User: The target is the addiction module toxin RelE from the Patescibacteria group: MQVIITPRVLKQYNRLPKTEQVKIKKKLLMLEQYPQEGKKLSGEYSELHSLKAWPYRIIYFIDNRQRKVYIVTISHRQGVYK

The starting nanobody, numbered sequentially along its chain, is: EVQLLESGGGEVQPGGSLRLSCAASGFTSDVFAMSWYRQAPGKQREWVSVILPLNIIKYAESVKGRFTISRDNAKNTLYLQMSSLRAEDTAVYYCVRRDIDSDSPDDGADAYWGQGTLVTVKP

Computed backbone of the complex, before any changes:
């Protein structure tokens, strides 16, 4: 599947330290082949998946009709650095 | 500071329509999960609808086909268009921002709630 990154998500990515960028890039490349690898979220977020890339998570949406994976956000896990 | 200000509530006859608004400030709403919840007198809060980033939309079965969630990114405002209103729709309606970056986003952590707006469907 093709992974789609918005300008906003690209900005999030570019602000990460280089070591984290390498890790995130590897995870994004994995999603092209294995889009189901992340945890499917529940409740009102059940259309989304979360893929761990400690200390971050990649939140994404799978569009099976267009065979695309949309990256929604790259977020820092709350409390990890407390 | 994150603020959510609901408006548009009021009294309406059965079968009538209302549009609720939620003016957001302190954040850009199109990058968060924005939800409507409601609480009828003597009942627990219930989820009504959500709009996620990329305009992914879901509805509770009880409102599906009658309610439409939307947002205007230029005004940073969330809407709930309600039609075919029934007596059971009488409730205080809340606008809610939730973070979607937790391991379990449905457990309610890191949610911001508005003050609520009352919708009354009269007999």
């Amino acid at each position: 599947m093709q992974v789609i990154i918005t300008p906003r998500v690209l900005k999030q990515y570019n602000r990460l330290p280089k070591t984290e960028q390498v890790k995130i890039k590897k995870k994004l490349l994995m999603l092209e082949q294995y889009p189901q690898e992340g945890k499917k979220l529940s409740g009102e977020y059940s259309e989304l998946h979360s893929l761990k890339a400690w200390p971050y998570r990649i939140i994404y949406f799978i569009d099976n009709r267009q065979r695309k994976v949309y990256i929604v956000t790259i977020s820092h896990r709350q409390g990890v650095y407390k | 500071e994150v603020q959510l200000l609901e408006s548009g509530g009021g009294e309406v006859q059965p079968g009538g329509s209302l549009r609720l608004s939620c003016a957001a400030s302190g954040f850009t709403s199109d990058v968060f999960a924005m939800s409507w919840y409601r609480q009828a007198p003597g009942k627990q809060r219930e989820w009504v609808s959500v709009i996620l980033p990329l305009n992914i939309i879901k509805y509770a079965e009880s409102v599906k086909g009658r309610f439409t969630i939307s947002r205007d990114n230029a005004k940073n405002t969330l809407y709930l268009q309600m039609s075919s209103l029934r007596a059971e729709d009488t409730a205080v309606y809340y606008c809610v921002r939730r973070d979607i970056d937790s391991d379990s986003p449905d457990d309610g952590a890191d949610a911001y709630w508005g003050q609520g707006t009352l919708v009354t469907v009269k007999p």

Reply: All structures and outcomes described here come from a prediction model, not from measurement, and may not reflect real binding.

User: What does mutating serine 102 to tryptophan do in the binder's CDR3?

Reply: Predicted binding is about unchanged. Ser102 has a backbone hydrogen bond with target Arg57, whereas tryptophan lies against target Leu41, Leu48, Arg57 and Ile59. The exchange seems to be even, and the starting design remains the template.

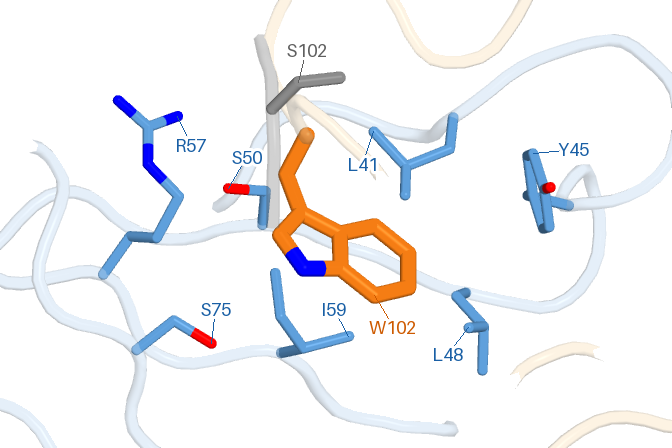
Serine 102 to tryptophan, with the old side chain gray, the new one orange, and target residues including Leu41, Arg57 and Ile59 blue. Each close-up shows one of several predicted models, with close polar atoms joined by dashes; the text follows the consensus of the predictions, so the two can differ.

User: And arginine 98 to leucine, in the same loop?

Reply: This is predicted to weaken binding. Arg98 forms a salt bridge with target Glu44, which uncharged leucine cannot replace, and the model no longer places the binder reliably.

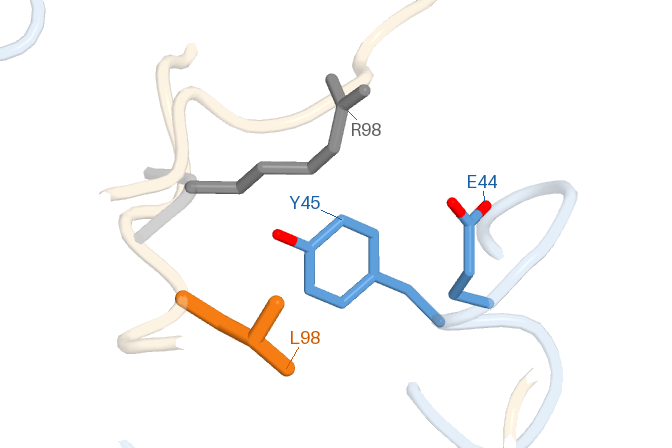
Arginine 98 to leucine, beside target Glu44 and Tyr45.

User: What about leucine 52 to tryptophan in CDR2?

Reply: The variant is less likely to bind, by the model. Leu52 rests against target Tyr45 and Leu48; with tryptophan, the docking becomes uncertain. The double ring may be too bulky here.

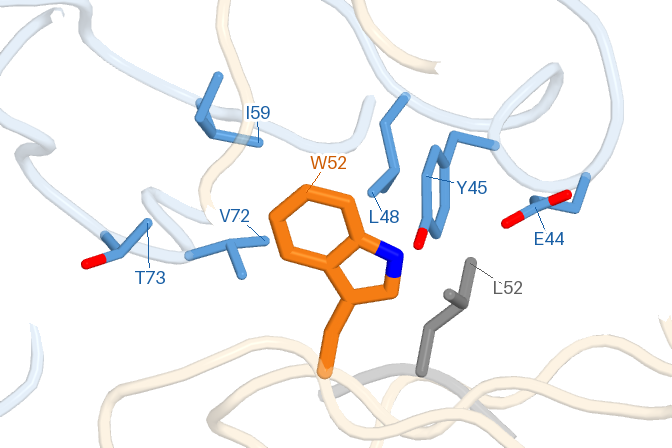
Leucine 52 to tryptophan, near target Tyr45 and Leu48.

User: How does isoleucine 100 to leucine fare in CDR3?

Reply: It is predicted to bind more tightly and becomes the template. Leu100 keeps the contact with target Tyr45 and adds a backbone hydrogen bond with target Arg57, while binder Lys58 gains a hydrogen bond to the backbone of target Gly43. Moving the side chain's branch may help the loop settle.

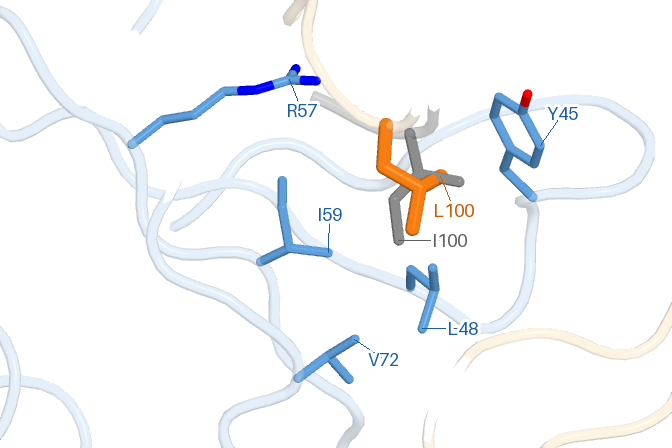
Isoleucine 100 to leucine, with target Tyr45 and Arg57.

User: And leucine 100 to asparagine?

Reply: Predicted binding is far weaker. Leucine's contacts with target Tyr45 and Arg57 give way to an unresolved arrangement. Asparagine is similar in size but polar, suggesting that hydrophobicity matters here.

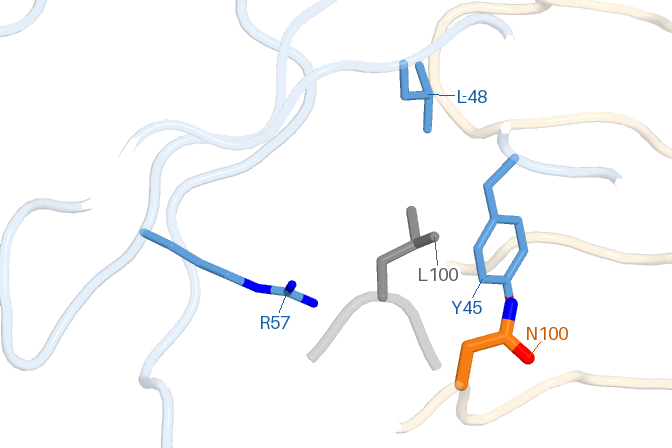
Leucine 100 to asparagine, laid onto the earlier pose near target Tyr45, Leu48 and Arg57.

User: What about leucine 100 to tyrosine?

Reply: It is inferior by the score, so leucine stays. The ring touches target Arg57, Ile59 and Thr73, but leucine's Tyr45 contact and backbone bond disappear, as does binder Asp99's backbone bond with target Tyr45. A medium-sized aliphatic residue seems to fit better.

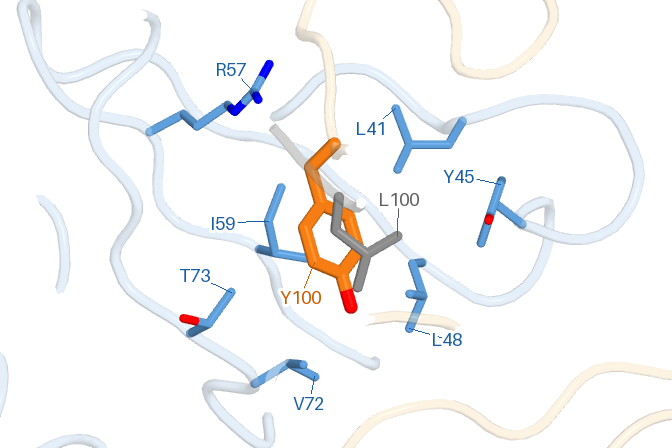
Leucine 100 to tyrosine, among target Arg57, Ile59 and Thr73.

User: In CDR2, what happens with leucine 54 to glutamine?

Reply: The mutation is predicted to destabilize the complex greatly. Leu54 touches target Val72, and with glutamine no dependable binding mode emerges. A polar amide probably suits this nonpolar spot poorly.

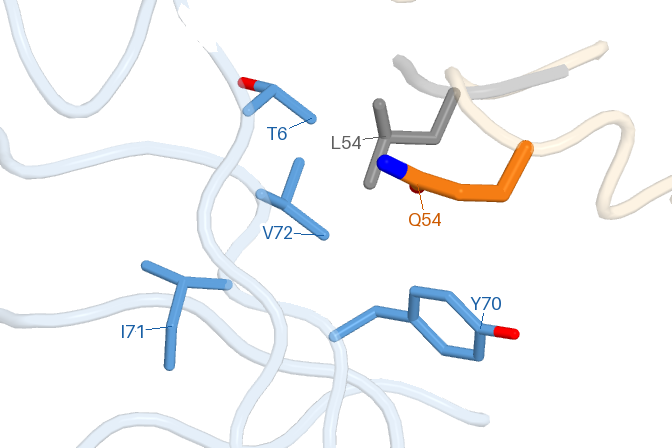
Leucine 54 to glutamine, near target Tyr70 and Val72.

User: And aspartate 99 to leucine in CDR3?

Reply: By the model, binding is much less likely. Asp99 has a backbone hydrogen bond with target Tyr45, while the variant cannot be placed with confidence. That contact alone hardly explains the drop; aspartate may also help shape the loop.

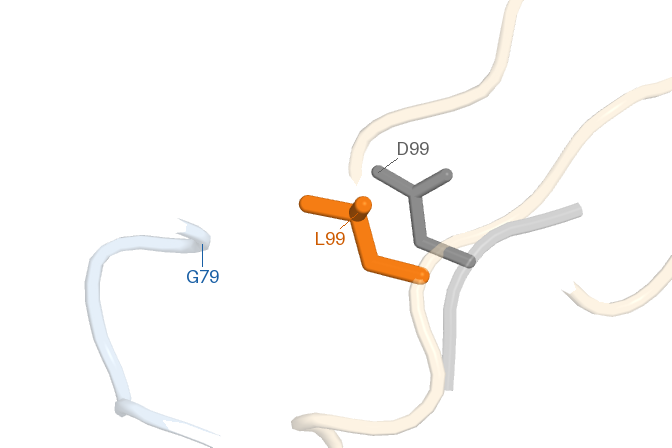
Aspartate 99 to leucine, with target Gly79.

User: What does alanine 109 to phenylalanine do, later in CDR3?

Reply: It is predicted to strengthen binding, and this variant becomes the template. Alanine has no lasting contact, whereas the ring reaches target Leu41, Tyr45, Arg57 and Ile59, plausibly covering a largely hydrophobic patch. The binder shifts: its Leu54 meets target Phe61, its Arg98 hydrogen-bonds to target Tyr45, and its Asp101 pairs with target Arg8. Some contacts are lost, including binder Ala33's with target Tyr45.

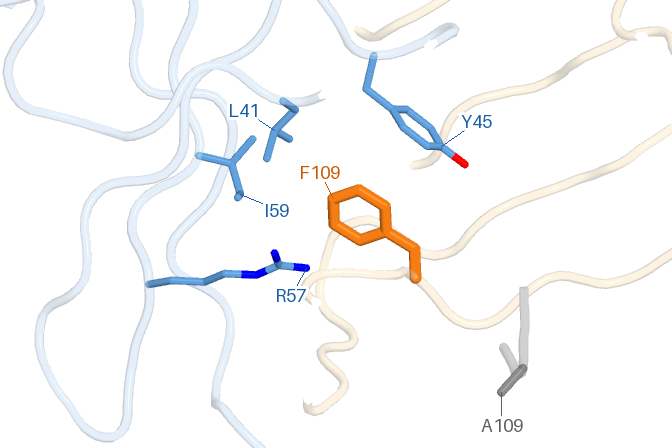
Alanine 109 to phenylalanine by target Leu41, Tyr45, Arg57 and Ile59, with the old binder laid onto the new pose.

User: And phenylalanine 109 to glutamate?

Reply: This variant is predicted to bind more weakly. Glutamate keeps none of the ring's contacts, and the binder moves, breaking the salt bridge from its Asp30 to target Arg8. A charged group appears a poor substitute on that patch.

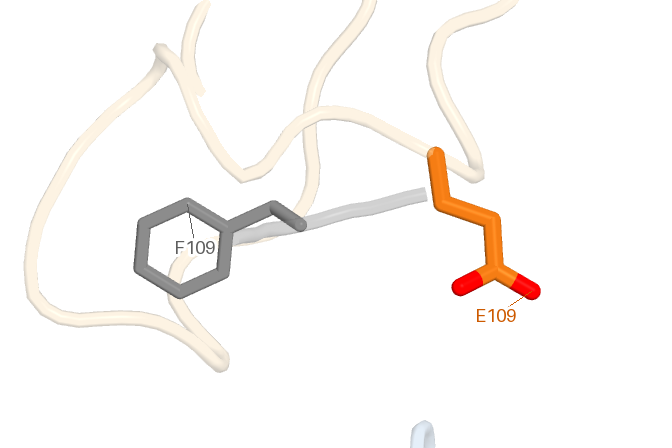
Phenylalanine 109 to glutamate, overlaid in the new pose, with no target residue close enough to draw.

User: What about aspartate 107 to phenylalanine, also in CDR3?

Reply: By the score, it is inferior. Asp107 forms salt bridges with target Lys39, Arg57 and Arg77. Phenylalanine leans on target Tyr45 instead, and the binder shifts, separating its Leu54 from target Phe61. Either the lost charge or the added bulk could be responsible.

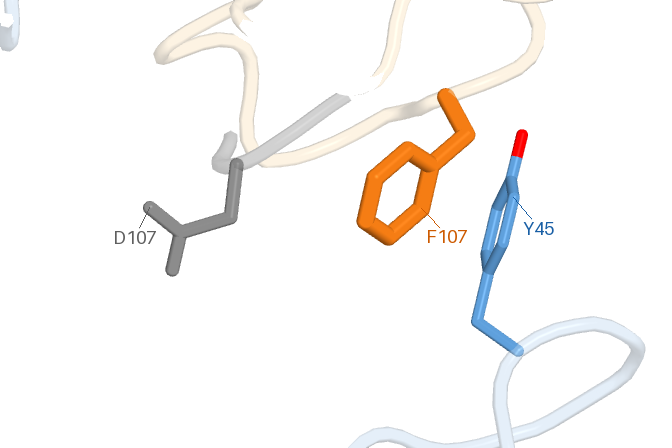
Aspartate 107 to phenylalanine, overlaid in the new pose beside target Tyr45.

User: How does isoleucine 56 to methionine fare in CDR2?

Reply: It is predicted to weaken binding sharply. Ile56 sits against target Glu47 and Phe61, and methionine leaves the binder's position in doubt. The site may need a compact, branched side chain rather than a long, flexible one.

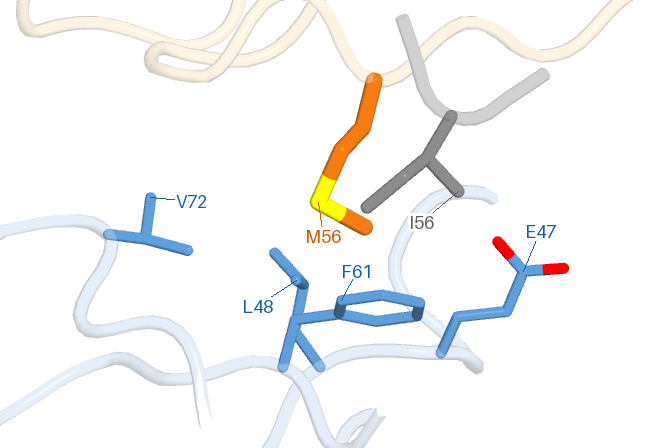
Isoleucine 56 to methionine, near target Glu47 and Phe61.

User: And aspartate 103 to threonine in CDR3?

Reply: This is predicted to stabilize the complex and is carried into the template. Asp103 has a salt bridge with target Arg57 and touches target His76 and Arg77. Threonine rests against Arg57, has a backbone hydrogen bond with target Ser75, and bonds backbone to backbone with target His76 and Gln78. Binder Leu100 and Asp101 also gain backbone bonds along this stretch, which may outweigh the lost salt bridge.

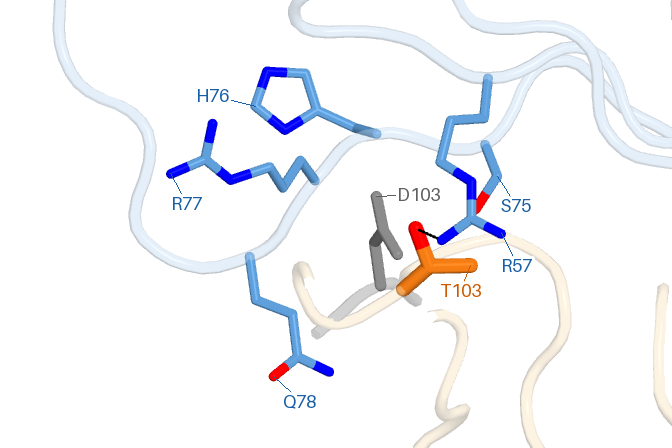
Aspartate 103 to threonine, with target Arg57 and Ser75 through Gln78.

User: What happens with aspartate 101 to proline, nearby?

Reply: The model makes binding far less likely. Asp101 pairs with target Arg8 and hydrogen-bonds with target Thr73, Ser75 and His76. Proline instead touches target Arg57 and Ile59 in a shifted pose. Lacking both a charge and a backbone NH, it probably cannot sustain that network.

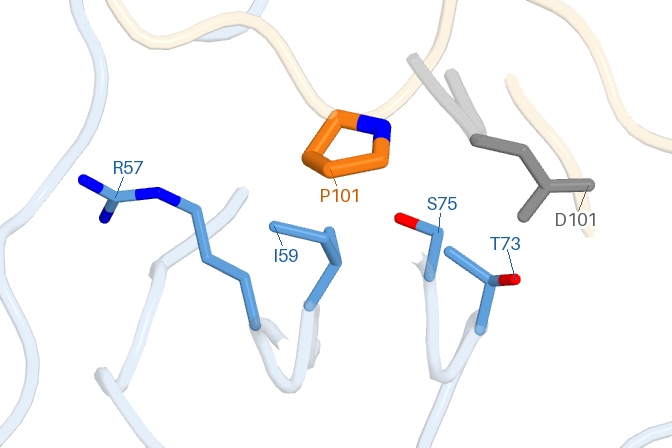
Aspartate 101 to proline, overlaid in the new pose with target Arg57, Ile59, Thr73 and Ser75.

User: And aspartate 107 to glycine?

Reply: Predicted binding stays about level, and the template is kept. Aspartate's packing and salt bridge with target Arg57 dwindle to a glancing contact. In this template, the charge therefore seems dispensable.

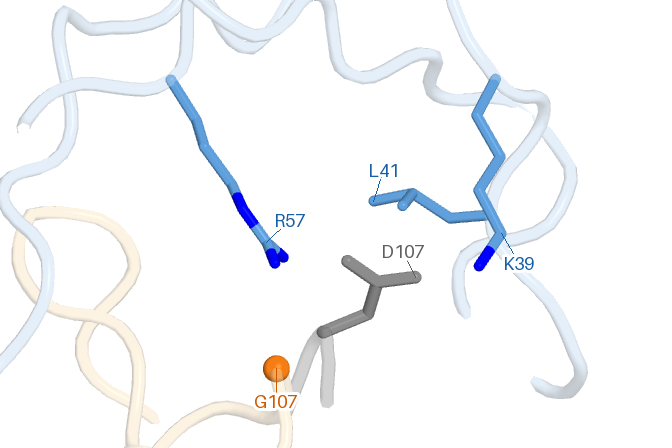
Aspartate 107 to glycine, near target Lys39, Leu41 and Arg57.

User: What about serine 102 to histidine?

Reply: The variant is superior by the score and becomes the template. Histidine retains the backbone bond with target Ser75 but loses serine's hydrogen bond to target Gln78, so its own contacts do not explain the gain. The benefit may be indirect: binder Thr103 adds contacts with target Ser75 and Arg77, and binder Phe109 regains target Arg57, although binder Asp107 loses its salt bridge there.

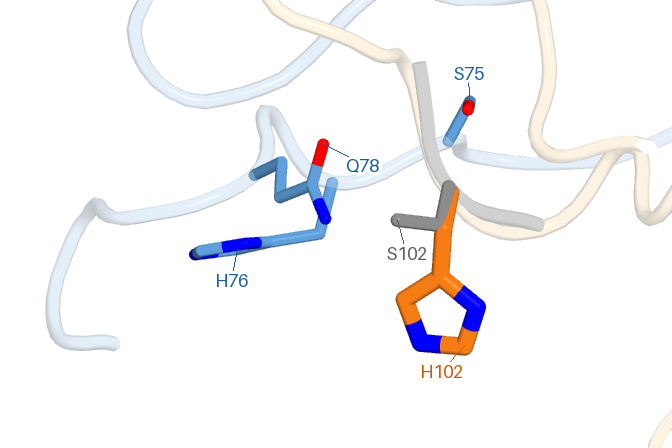
Serine 102 to histidine, beside target Ser75, His76 and Gln78.

User: How does phenylalanine 109 to serine fare?

Reply: It is predicted to bind much more weakly. Small, polar serine holds no persistent contact where the ring covers target Leu41, Tyr45, Arg57 and Ile59. The binder moves, and its CDR1 loses contacts with target Arg8 and Thr73.

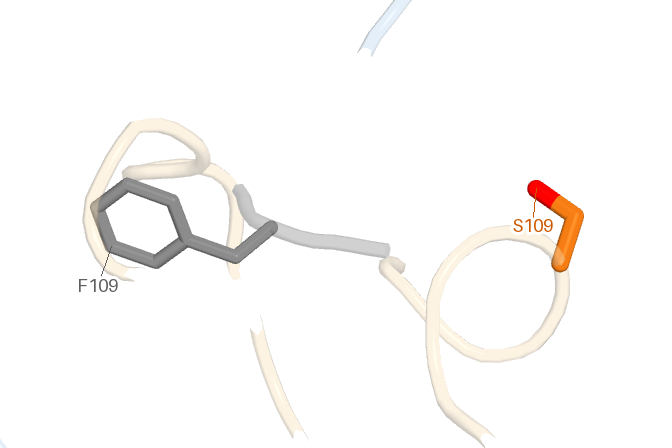
Phenylalanine 109 to serine, overlaid in the new pose, with no target residue near enough to show.

User: And phenylalanine 109 to methionine?

Reply: This is predicted to destabilize the complex severely. Of the ring's target partners, methionine keeps only Tyr45, and the same CDR1 contacts vanish. Hydrophobicity alone appears insufficient without a broad, flat ring.

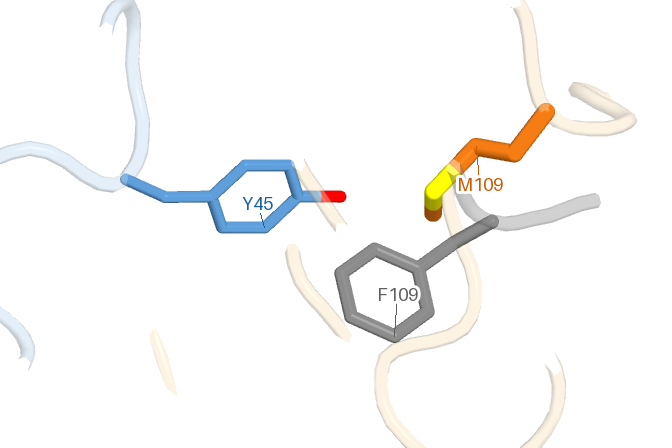
Phenylalanine 109 to methionine, overlaid in the new pose beside target Tyr45.

User: Which design is best overall?

Reply: The one combining isoleucine 100 to leucine, serine 102 to histidine, aspartate 103 to threonine and alanine 109 to phenylalanine. It is predicted to bind far more tightly than the start, with a confidently modelled interface.

Its sequence is: EVQLLESGGGEVQPGGSLRLSCAASGFTSDVFAMSWYRQAPGKQREWVSVILPLNIIKYAESVKGRFTISRDNAKNTLYLQMSSLRAEDTAVYYCVRRDLDHTSPDDGFDAYWGQGTLVTVKP

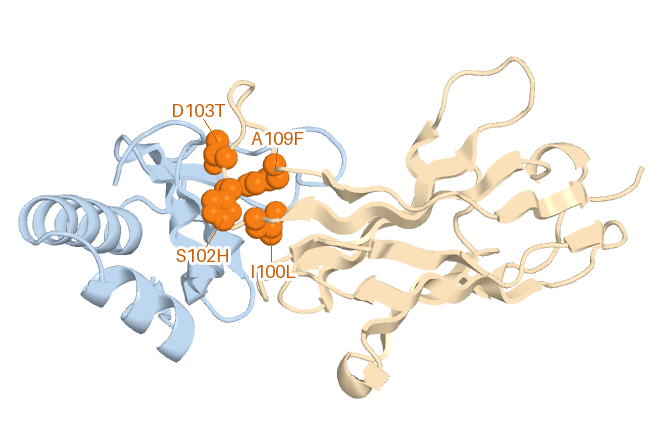
The whole final complex, with the target pale blue, the binder pale orange and the mutated side chains as orange spheres.

User: What does this target want from a binder?

Reply: The predictions favor an aromatic ring at binder position 109 against target Leu41, Tyr45, Arg57 and Ile59, together with leucine at 100. They also favor binder Asp101, His102 and Thr103 bonding along target Ser75 to Gln78, with binder Asp30 and Asp101 pairing with target Arg8.

Target Glu44 is held by the binder's positive Arg98 and by hydrogen bonds from its framework Ser35 and Tyr37. In CDR2, the branched aliphatic Leu52, Leu54 and Ile56 cover target Tyr45, Leu48, Phe61 and Tyr70.

On the binder, the predictions argue against polar amides at 54 and 100, large rings at 52, 100 and 107, methionine at 56, proline at 101, leucine at 98 or 99, and giving up the ring at 109.